# An antibody interface with a Roadblock/LAMTOR2 domain

The target is a Roadblock/LAMTOR2 domain-containing protein from Cyprinidae, the carp family. The site addressed by this antibody Fv spans a short strand, its flanking loops and nearby helices, mixing acidic side chains, hydrophobic patches and accessible backbone.

Target sequence: MNEAEKAIKRIQAQKGVEGVIVVNAEGIPIESNLDHQHTLHYTYNFQQLLARTQRMMKDLDPQNEATLLDVQTEKNNILISTAKDYFMIAIKNSREGL

Starting antibody: VH: QVQLQESGPGLVKPSETLSLTCTVSGFSEFFVDWHWVRQAPGKGLEWLGVIDFNGNTTYNTPFTSRLTISVDTSKNQFSLKLSSVTAADTAVYYCARGKLYVLEHWGQGTLVTVSS VL: EIVLTQSPDFQSVTPKEKVTITCRASQSVSNFLHWYQQKPDQSPKLLIKHASKLESGIPSRFSGSGSGTDFTLTINSLEAEDAATYYCQQGVSTHVTFGQGTKLEIK

Structure prediction before any mutation:
Amino acid sequence: MNEAEKAIKRIQAQKGVEGVIVVNAEGIPIESNLDHQHTLHYTYNFQQLLARTQRMMKDLDPQNEATLLDVQTEKNNILISTAKDYFMIAIKNSREGL
Amino acid sequence: QVQLQESGPGLVKPSETLSLTCTVSGFSEFFVDWHWVRQAPGKGLEWLGVIDFNGNTTYNTPFTSRLTISVDTSKNQFSLKLSSVTAADTAVYYCARGKLYVLEHWGQGTLVTVSS
Amino acid sequence: EIVLTQSPDFQSVTPKEKVTITCRASQSVSNFLHWYQQKPDQSPKLLIKHASKLESGIPSRFSGSGSGTDFTLTINSLEAEDAATYYCQQGVSTHVTFGQGTKLEIK
């Protein structure tokens, strides 16, 4: 089991986490416990959102960067967290794991 | 090192069911997708279908009524059943293990001949 | 169904020459396009994933490029051992498809 797979398993064990995607620095999903269509759609869209957010932060406060995005929807929270070499997308049921 | 090995009868009679098993050995990853691909003599690769780690299947359109793919994670095996075979189903059958639909590891292939 | 069309179907080439094989998708596959090599009587082997990422252990004379619908596999200095059939494959859909193959022979 590789490190990204181990990370997914740890996060998946948290209450309310329904899905996790690990995306490398090039924007390619490298691990996912979601179905394929959702993996690709979420990766593409949230990579674009994260890139736009980082551009905005560079303009507003160049000494800062976004480390976590929390997108609250009617059904769930979508958390996008960054690390040096990857970012993660976690889908949490908003009623169970806050 | 991950290794895949196809097994099953090399000769199947017309109208019967072709049944193959792929045994996976070596280091194994959890979030993978399991594929069957075949190749008729002198022809290109023909993808048959996949089963993912959740047990969801997708089958190539011509095979949707005849093909069943299943997995037994306790035995590190996944299987192919193709019903109502004809001579057109004569091919080398490969199993492959994918990661996010990149087919990184392939079996050596097994020839299945459909003949009376 | 996403149809992948390779060109050419067949090419006879001289060692040391540059070879270019193309793959065109009937709709965008983004960069989820992968290349395989199959030598006679052998299983396919992954060469390149995600359009341009060379698989570990594959010689650097192989390279890939493209995005969306148009992709290219390049062999910059052909070796005799590169005589094989090459396939592209899309993985953007759970309904996987392969191109029809490009057979390379060495003169």

Numbering is sequential along each chain. All structures are predictions, and effects on binding are computed from them rather than measured. Each trial modifies the best design so far, and mutations carry forward only where stated.

## Light-chain loops and heavy-chain CDR-H1

Trial 1. Light-chain F32 rests against target P29 and L40, while the light-chain G91 backbone hydrogen-bonds to target H36. What does light-chain F32Y/G91D do?

Prediction: The modelled interface deteriorates sharply, and no reliable pose emerges. An added hydroxyl and carboxylate may be costly to bury here, but neither mutation can be singled out.

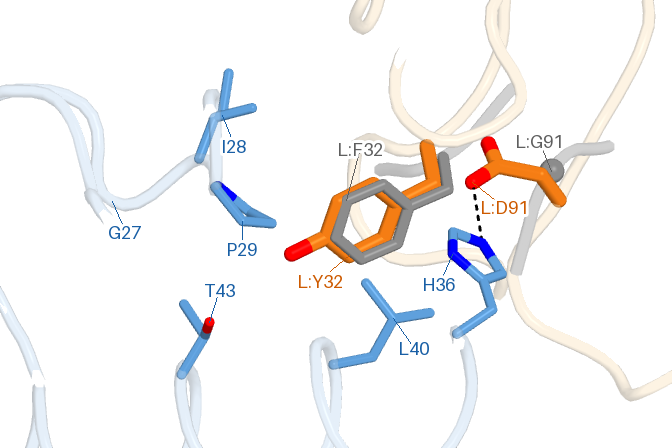
Light-chain F32Y/G91D near target P29, H36 and L40, with old side chains gray, new ones orange and target residues blue. Throughout, dashed lines are the polar contacts of just the one model drawn; only those that persist from model to model count as bonds in the text.

Trial 2. Heavy-chain F27 touches target M1, and heavy-chain Y101 lies against target H36. How does heavy-chain F27M/Y101L fare?

Prediction: It is expected to be a much weaker binder. Its placement is uncertain, though losing the aromatic ring beside target H36 is one plausible cause.

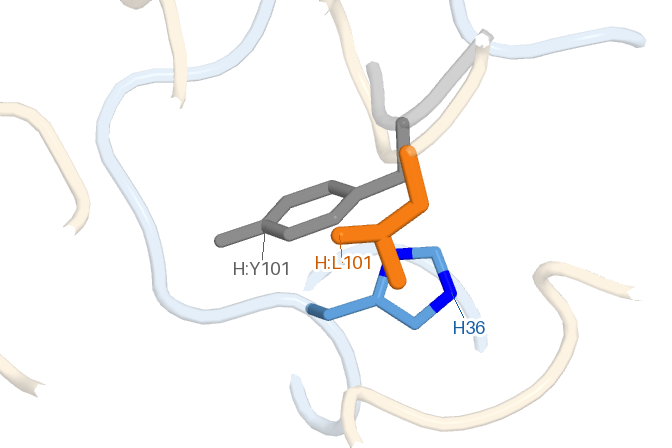
Heavy-chain Y101L beside target H36.

Trial 3. Heavy-chain E29 hydrogen-bonds to target N2 but sits near the like charges of target E5 and E31. Light-chain T94 contacts target H36. What follows from heavy-chain E29K with light-chain T94Y?

Prediction: The calculation strongly disfavors the pair and finds no dependable pose. Lysine should ease the repulsion, so the lost hydrogen bond or the bulky tyrosine may be responsible.

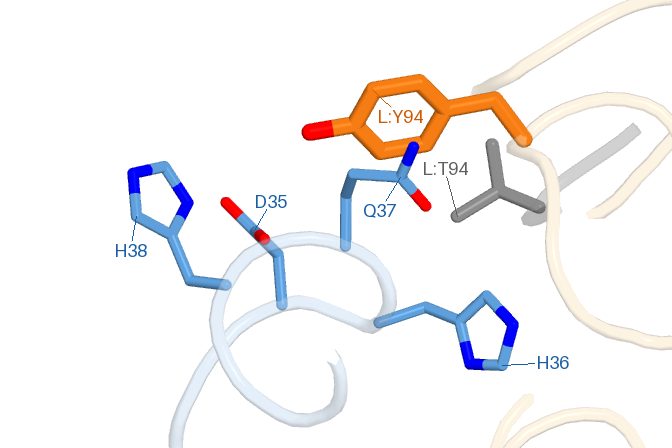
Light-chain T94Y near target H36 and Q37.

Trial 4. Light-chain V92 leans on target L40. What is the effect of light-chain V92E?

Prediction: Predicted affinity holds about level. Glutamate only grazes target H36 and L40, while heavy-chain K99 gains packing against target E31. The valine contact appears dispensable.

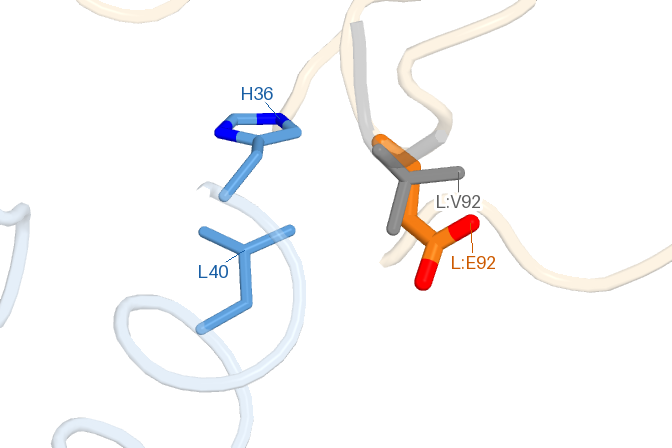
Light-chain V92E near target H36 and L40.

Trial 5. Heavy-chain F27 touches target M1, while heavy-chain F30 meets target K9 and hydrogen-bonds through its backbone to target E5. How does heavy-chain F27S/F30W compare?

Prediction: The calculation has no clear preference. Serine loses contact, tryptophan preserves both interactions, and heavy-chain K99 again gains packing on target E31. The ring at heavy-chain position 27 seems to add little.

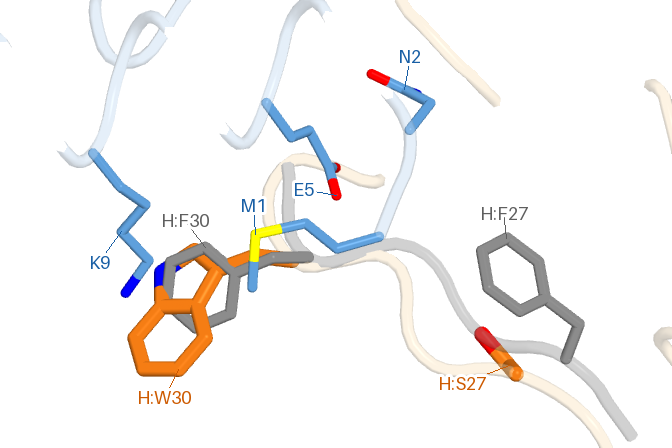
Heavy-chain F27S/F30W near target M1, E5 and K9.

## Around target N33 and the neighboring strand

Trial 6. Heavy-chain F53, in CDR-H2, rests on target N33. What does heavy-chain F53H do?

Prediction: Predicted affinity increases greatly, and the mutation carries forward. Histidine keeps the packing and adds a hydrogen bond to the target N33 backbone, although light-chain V92 loses its packing on target L40. A polar ring probably suits this loop because it can satisfy a backbone group that phenylalanine cannot.

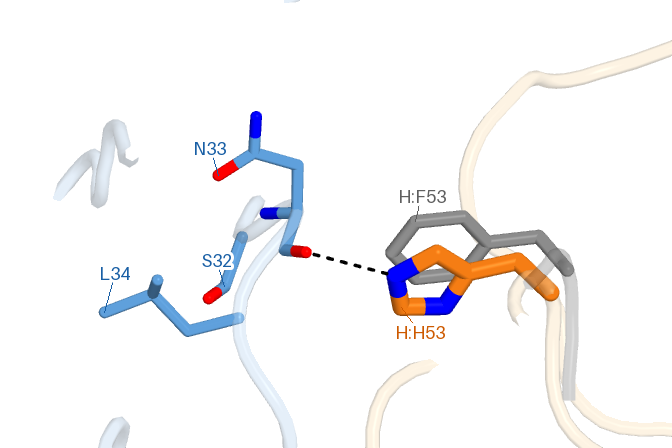
Heavy-chain F53H beside target S32, N33 and L34.

Trial 7. Heavy-chain H53 now bonds to target N33, and light-chain H50 contacts target I28. What happens with heavy-chain H53R and light-chain H50A?

Prediction: A far weaker binder is expected, with no trustworthy pose. Arginine may be too long to reproduce the hydrogen bond, or alanine too short to cover target I28.

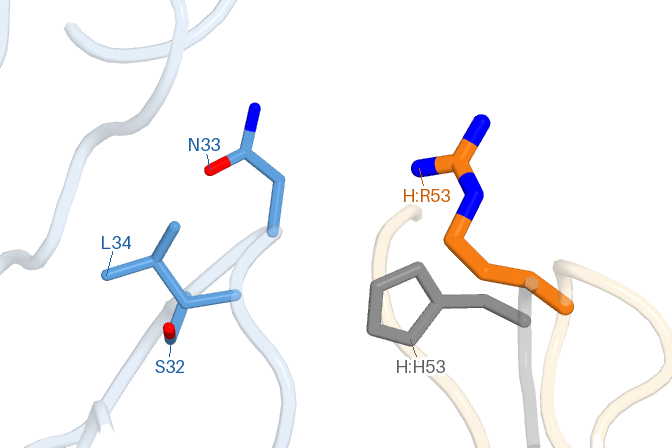
Heavy-chain H53R, laid onto the earlier design's pose, near target S32, N33 and L34.

Trial 8. Heavy-chain F31 nestles against target I8, Q12, S32 and N33. How does heavy-chain F31H fare?

Prediction: Predicted affinity is essentially unchanged. Histidine retains only target S32 and N33, and heavy-chain L100 loses contact with target E31. A new hydrogen bond from the light-chain V92 backbone to target Q37 may compensate.

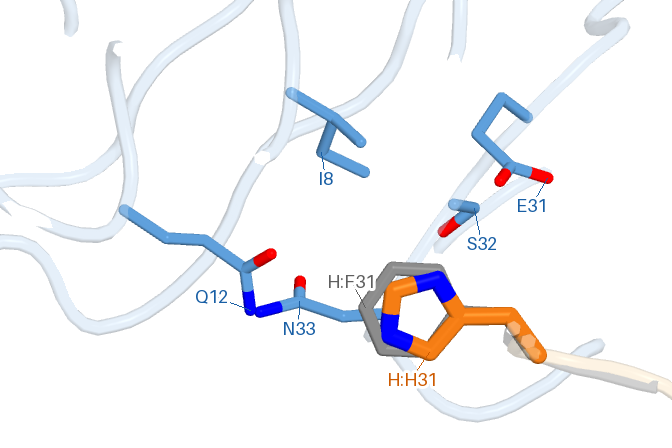
Heavy-chain F31H among target I8, Q12, S32 and N33.

Trial 9. Heavy-chain F30 touches target K9, and heavy-chain L100 covers target P29, I30 and E31. What follows from heavy-chain F30E/L100S?

Prediction: The modelled interface deteriorates severely. Glutamate forms a salt bridge with target K9 and a backbone hydrogen bond to target E5, but also approaches that residue's negative charge. Serine merely brushes target P29 and H36. Repulsion, lost strand packing or both probably outweigh the gains.

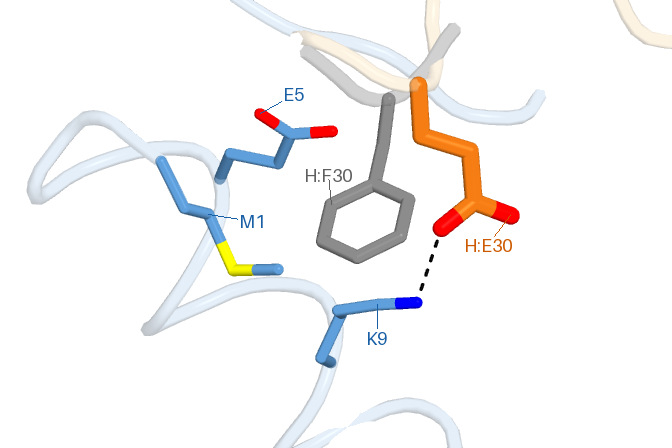
Heavy-chain F30E near target M1, E5 and K9.

## CDR-L3 and the target's N-terminal helix

Trial 10. Light-chain N31 grazes target I28, and the light-chain G91 backbone bonds to target H36. What does light-chain N31L/G91S do?

Prediction: The pair is favored by the calculation and carries forward. Both contacts stay as they were, so they do not explain the gain. Leucine may better suit its hydrophobic neighbor, or serine may steady CDR-L3.

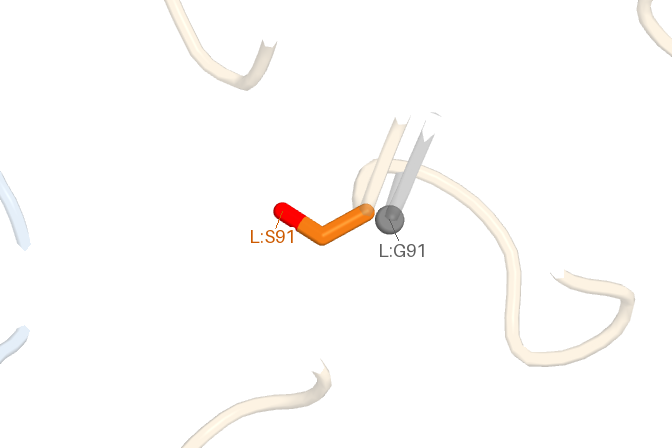
Light-chain G91S, with no target residue close enough to be drawn.

Trial 11. Heavy-chain F30 lies against target E5 and K9, while light-chain V92 scarcely reaches target H36 and L40. How does heavy-chain F30L with light-chain V92G compare?

Prediction: The modelled interface improves, and both mutations carry forward. Leucine contacts target M1 and K9, and its backbone bonds to target E5, while glycine skims target L40. Heavy-chain N54 gains a hydrogen bond to the target N33 backbone, light-chain L31 settles on target I28, and light-chain T94 shifts from target H36 to Q37. Together, the smaller residues may let the antibody seat better.

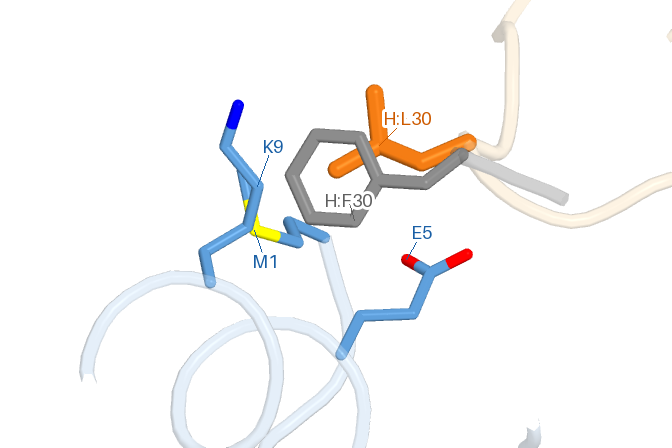
Heavy-chain F30L near target M1, E5 and K9.

## CDR-H3 and the surrounding loops

Trial 12. Heavy-chain F27 now has no lasting target contact, while heavy-chain K99 forms salt bridges with target E5 and E31. What is the effect of heavy-chain F27Y/K99G?

Prediction: Predicted affinity decreases. Neither new residue engages the target steadily. The lost salt bridges are the likely cause, though this pair cannot establish that.

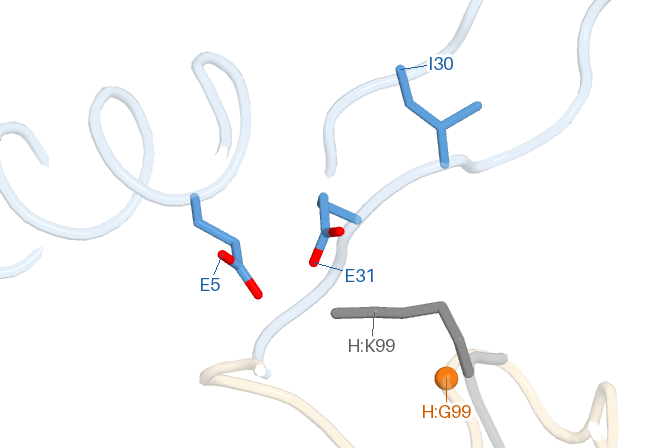
Heavy-chain K99G near target E5, I30 and E31.

Trial 13. Neither heavy-chain W34 nor light-chain K53 holds a steady target contact, although the latter paired with target E26 in the starting design. What happens with heavy-chain W34R and light-chain K53T?

Prediction: A comparable binder is expected. Neither replacement makes a lasting contact, which probably explains the indifference.

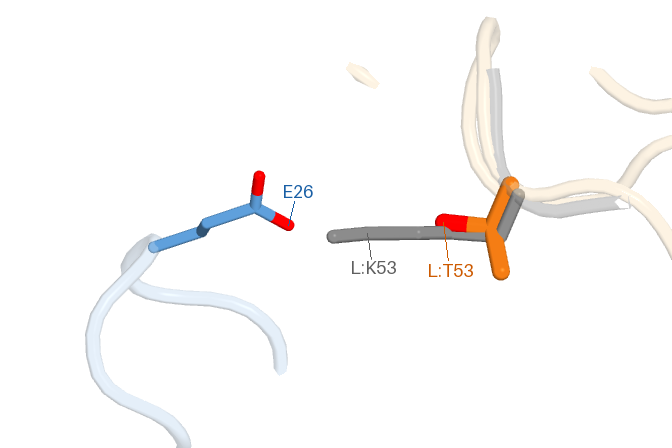
Light-chain K53T near target E26.

Trial 14. Heavy-chain Y101 rests on target H36, and light-chain S30 has no regular target partner. How does heavy-chain Y101W with light-chain S30Q fare?

Prediction: The calculation rates it about the same. Tryptophan stays against target H36, and glutamine reaches target Y44 without evident benefit. Either aromatic ring seems able to serve the histidine.

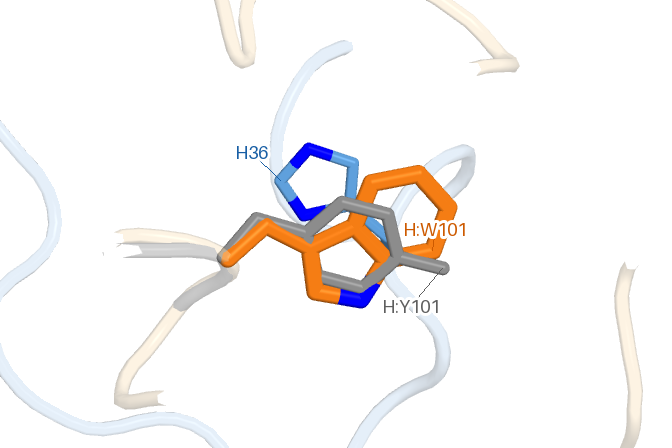
Heavy-chain Y101W beside target H36.

Trial 15. Heavy-chain K99 bridges target E5 and E31 and also packs against the latter. What does heavy-chain K99S do alone?

Prediction: This variant is expected to be a weaker binder. Serine makes no steady contact. Like glycine, it lacks charge and reach, supporting the inference that the salt bridges matter.

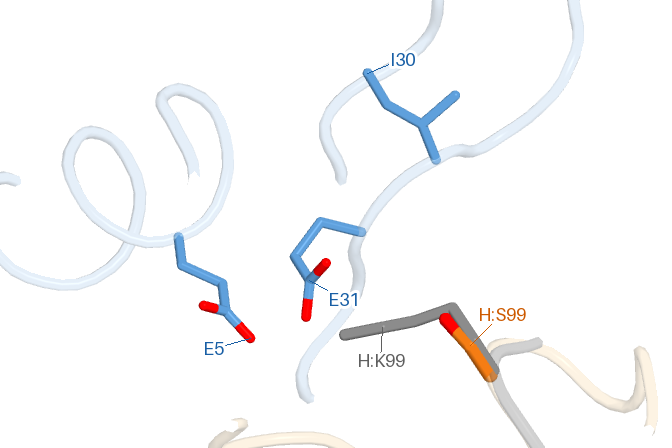
Heavy-chain K99S near target E5, I30 and E31.

Trial 16. Heavy-chain D52 brushes target D35, and heavy-chain L100 covers target P29, I30 and E31. What follows from heavy-chain D52E/L100K?

Prediction: Predicted affinity hardly moves. Glutamate contacts target D35 and bonds to the target H36 backbone, while lysine lies against target S32 and bonds to its backbone. These gains may offset losing the leucine contacts and the bond from heavy-chain N54 to target N33.

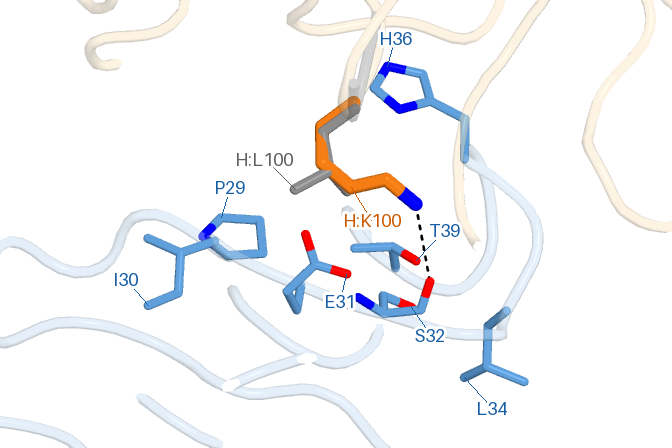
Heavy-chain L100K near target P29, I30, E31 and S32.

Trial 17. Heavy-chain F27 remains disengaged, while heavy-chain F31 contacts target I8, S32 and N33. How does heavy-chain F27L/F31R compare?

Prediction: It is neither favored nor disfavored by the calculation. Leucine stays disengaged, while arginine touches target N33 and forms a salt bridge with target E31. That may balance losses elsewhere, as heavy-chain L30 releases target E5 and K9, and heavy-chain L100 releases target E31.

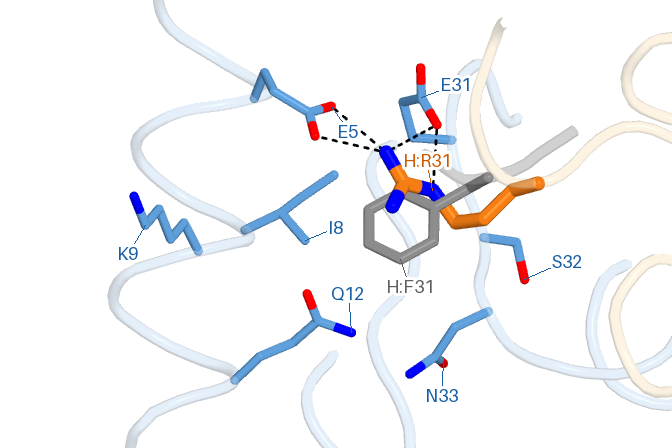
Heavy-chain F31R near target I8, E31 and N33.

Trial 18. Light-chain G92 skims target L40, and light-chain S93 lightly touches target H36 and L40. What does light-chain G92K/S93R do?

Prediction: The modelled interface deteriorates. Lysine only grazes target L40, and arginine target H36. Heavy-chain N54 loses its bond to target N33, and light-chain T94 leaves target Q37. Two long, positive side chains without acidic partners may disturb the seating.

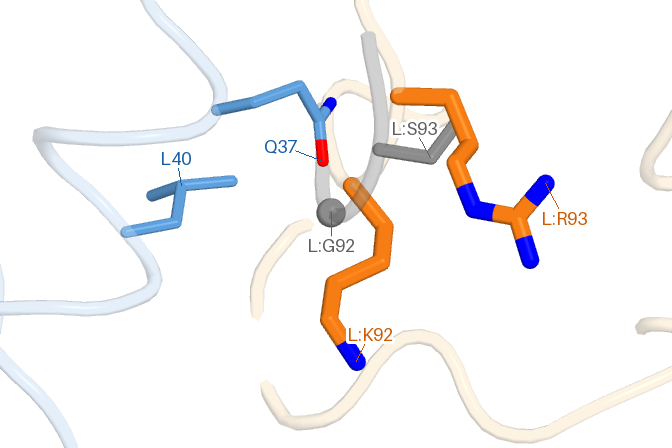
Light-chain G92K/S93R near target Q37 and L40.

## The whole interface

The best design overall comes from trial 11, combining heavy-chain F30L/F53H with light-chain N31L/G91S/V92G. Its interface is confidently modelled, and it is expected to be a much stronger binder than the starting antibody.

Final antibody: VH: QVQLQESGPGLVKPSETLSLTCTVSGFSELFVDWHWVRQAPGKGLEWLGVIDHNGNTTYNTPFTSRLTISVDTSKNQFSLKLSSVTAADTAVYYCARGKLYVLEHWGQGTLVTVSS VL: EIVLTQSPDFQSVTPKEKVTITCRASQSVSLFLHWYQQKPDQSPKLLIKHASKLESGIPSRFSGSGSGTDFTLTINSLEAEDAATYYCQQSGSTHVTFGQGTKLEIK

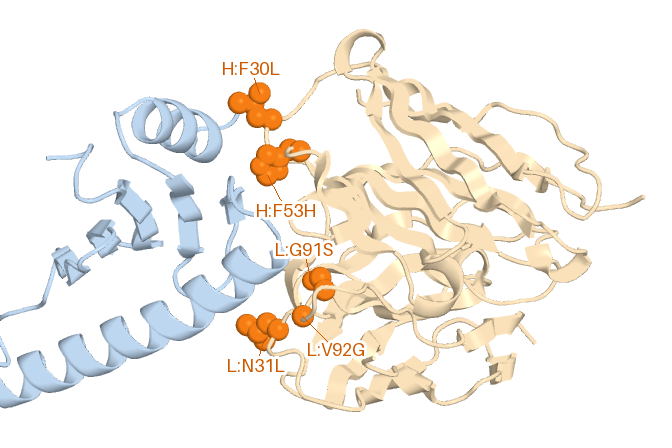
The final complex, with the target pale blue, the binder pale orange and side chains that differ from the start as orange spheres.

The predictions most clearly favor two heavy-chain features: histidine at 53, bonding to the target N33 backbone, and lysine at 99, pairing with target E5 and E31. Paired mutations also suggest an aromatic ring at heavy-chain 101 against target H36, a long side chain at heavy-chain 100 along the strand, and a hydrophobic one at heavy-chain 30 beside target K9. Heavy-chain 31 accepts phenylalanine, histidine or arginine.

The favored light chain covers target I28, P29 and L40 with its own L31, F32 and H50, and keeps small residues at 91 and 92, the former bonding through its backbone to target H36. Glutamate is also tolerated at light-chain 92.

The predictions argue against removing the lysine between the target's glutamates. More tentatively, they discourage shortening heavy-chain 100, losing the ring at heavy-chain 101, and loading CDR-L3 with aspartate at 91, paired positive charges at 92 and 93, or tyrosine at 94.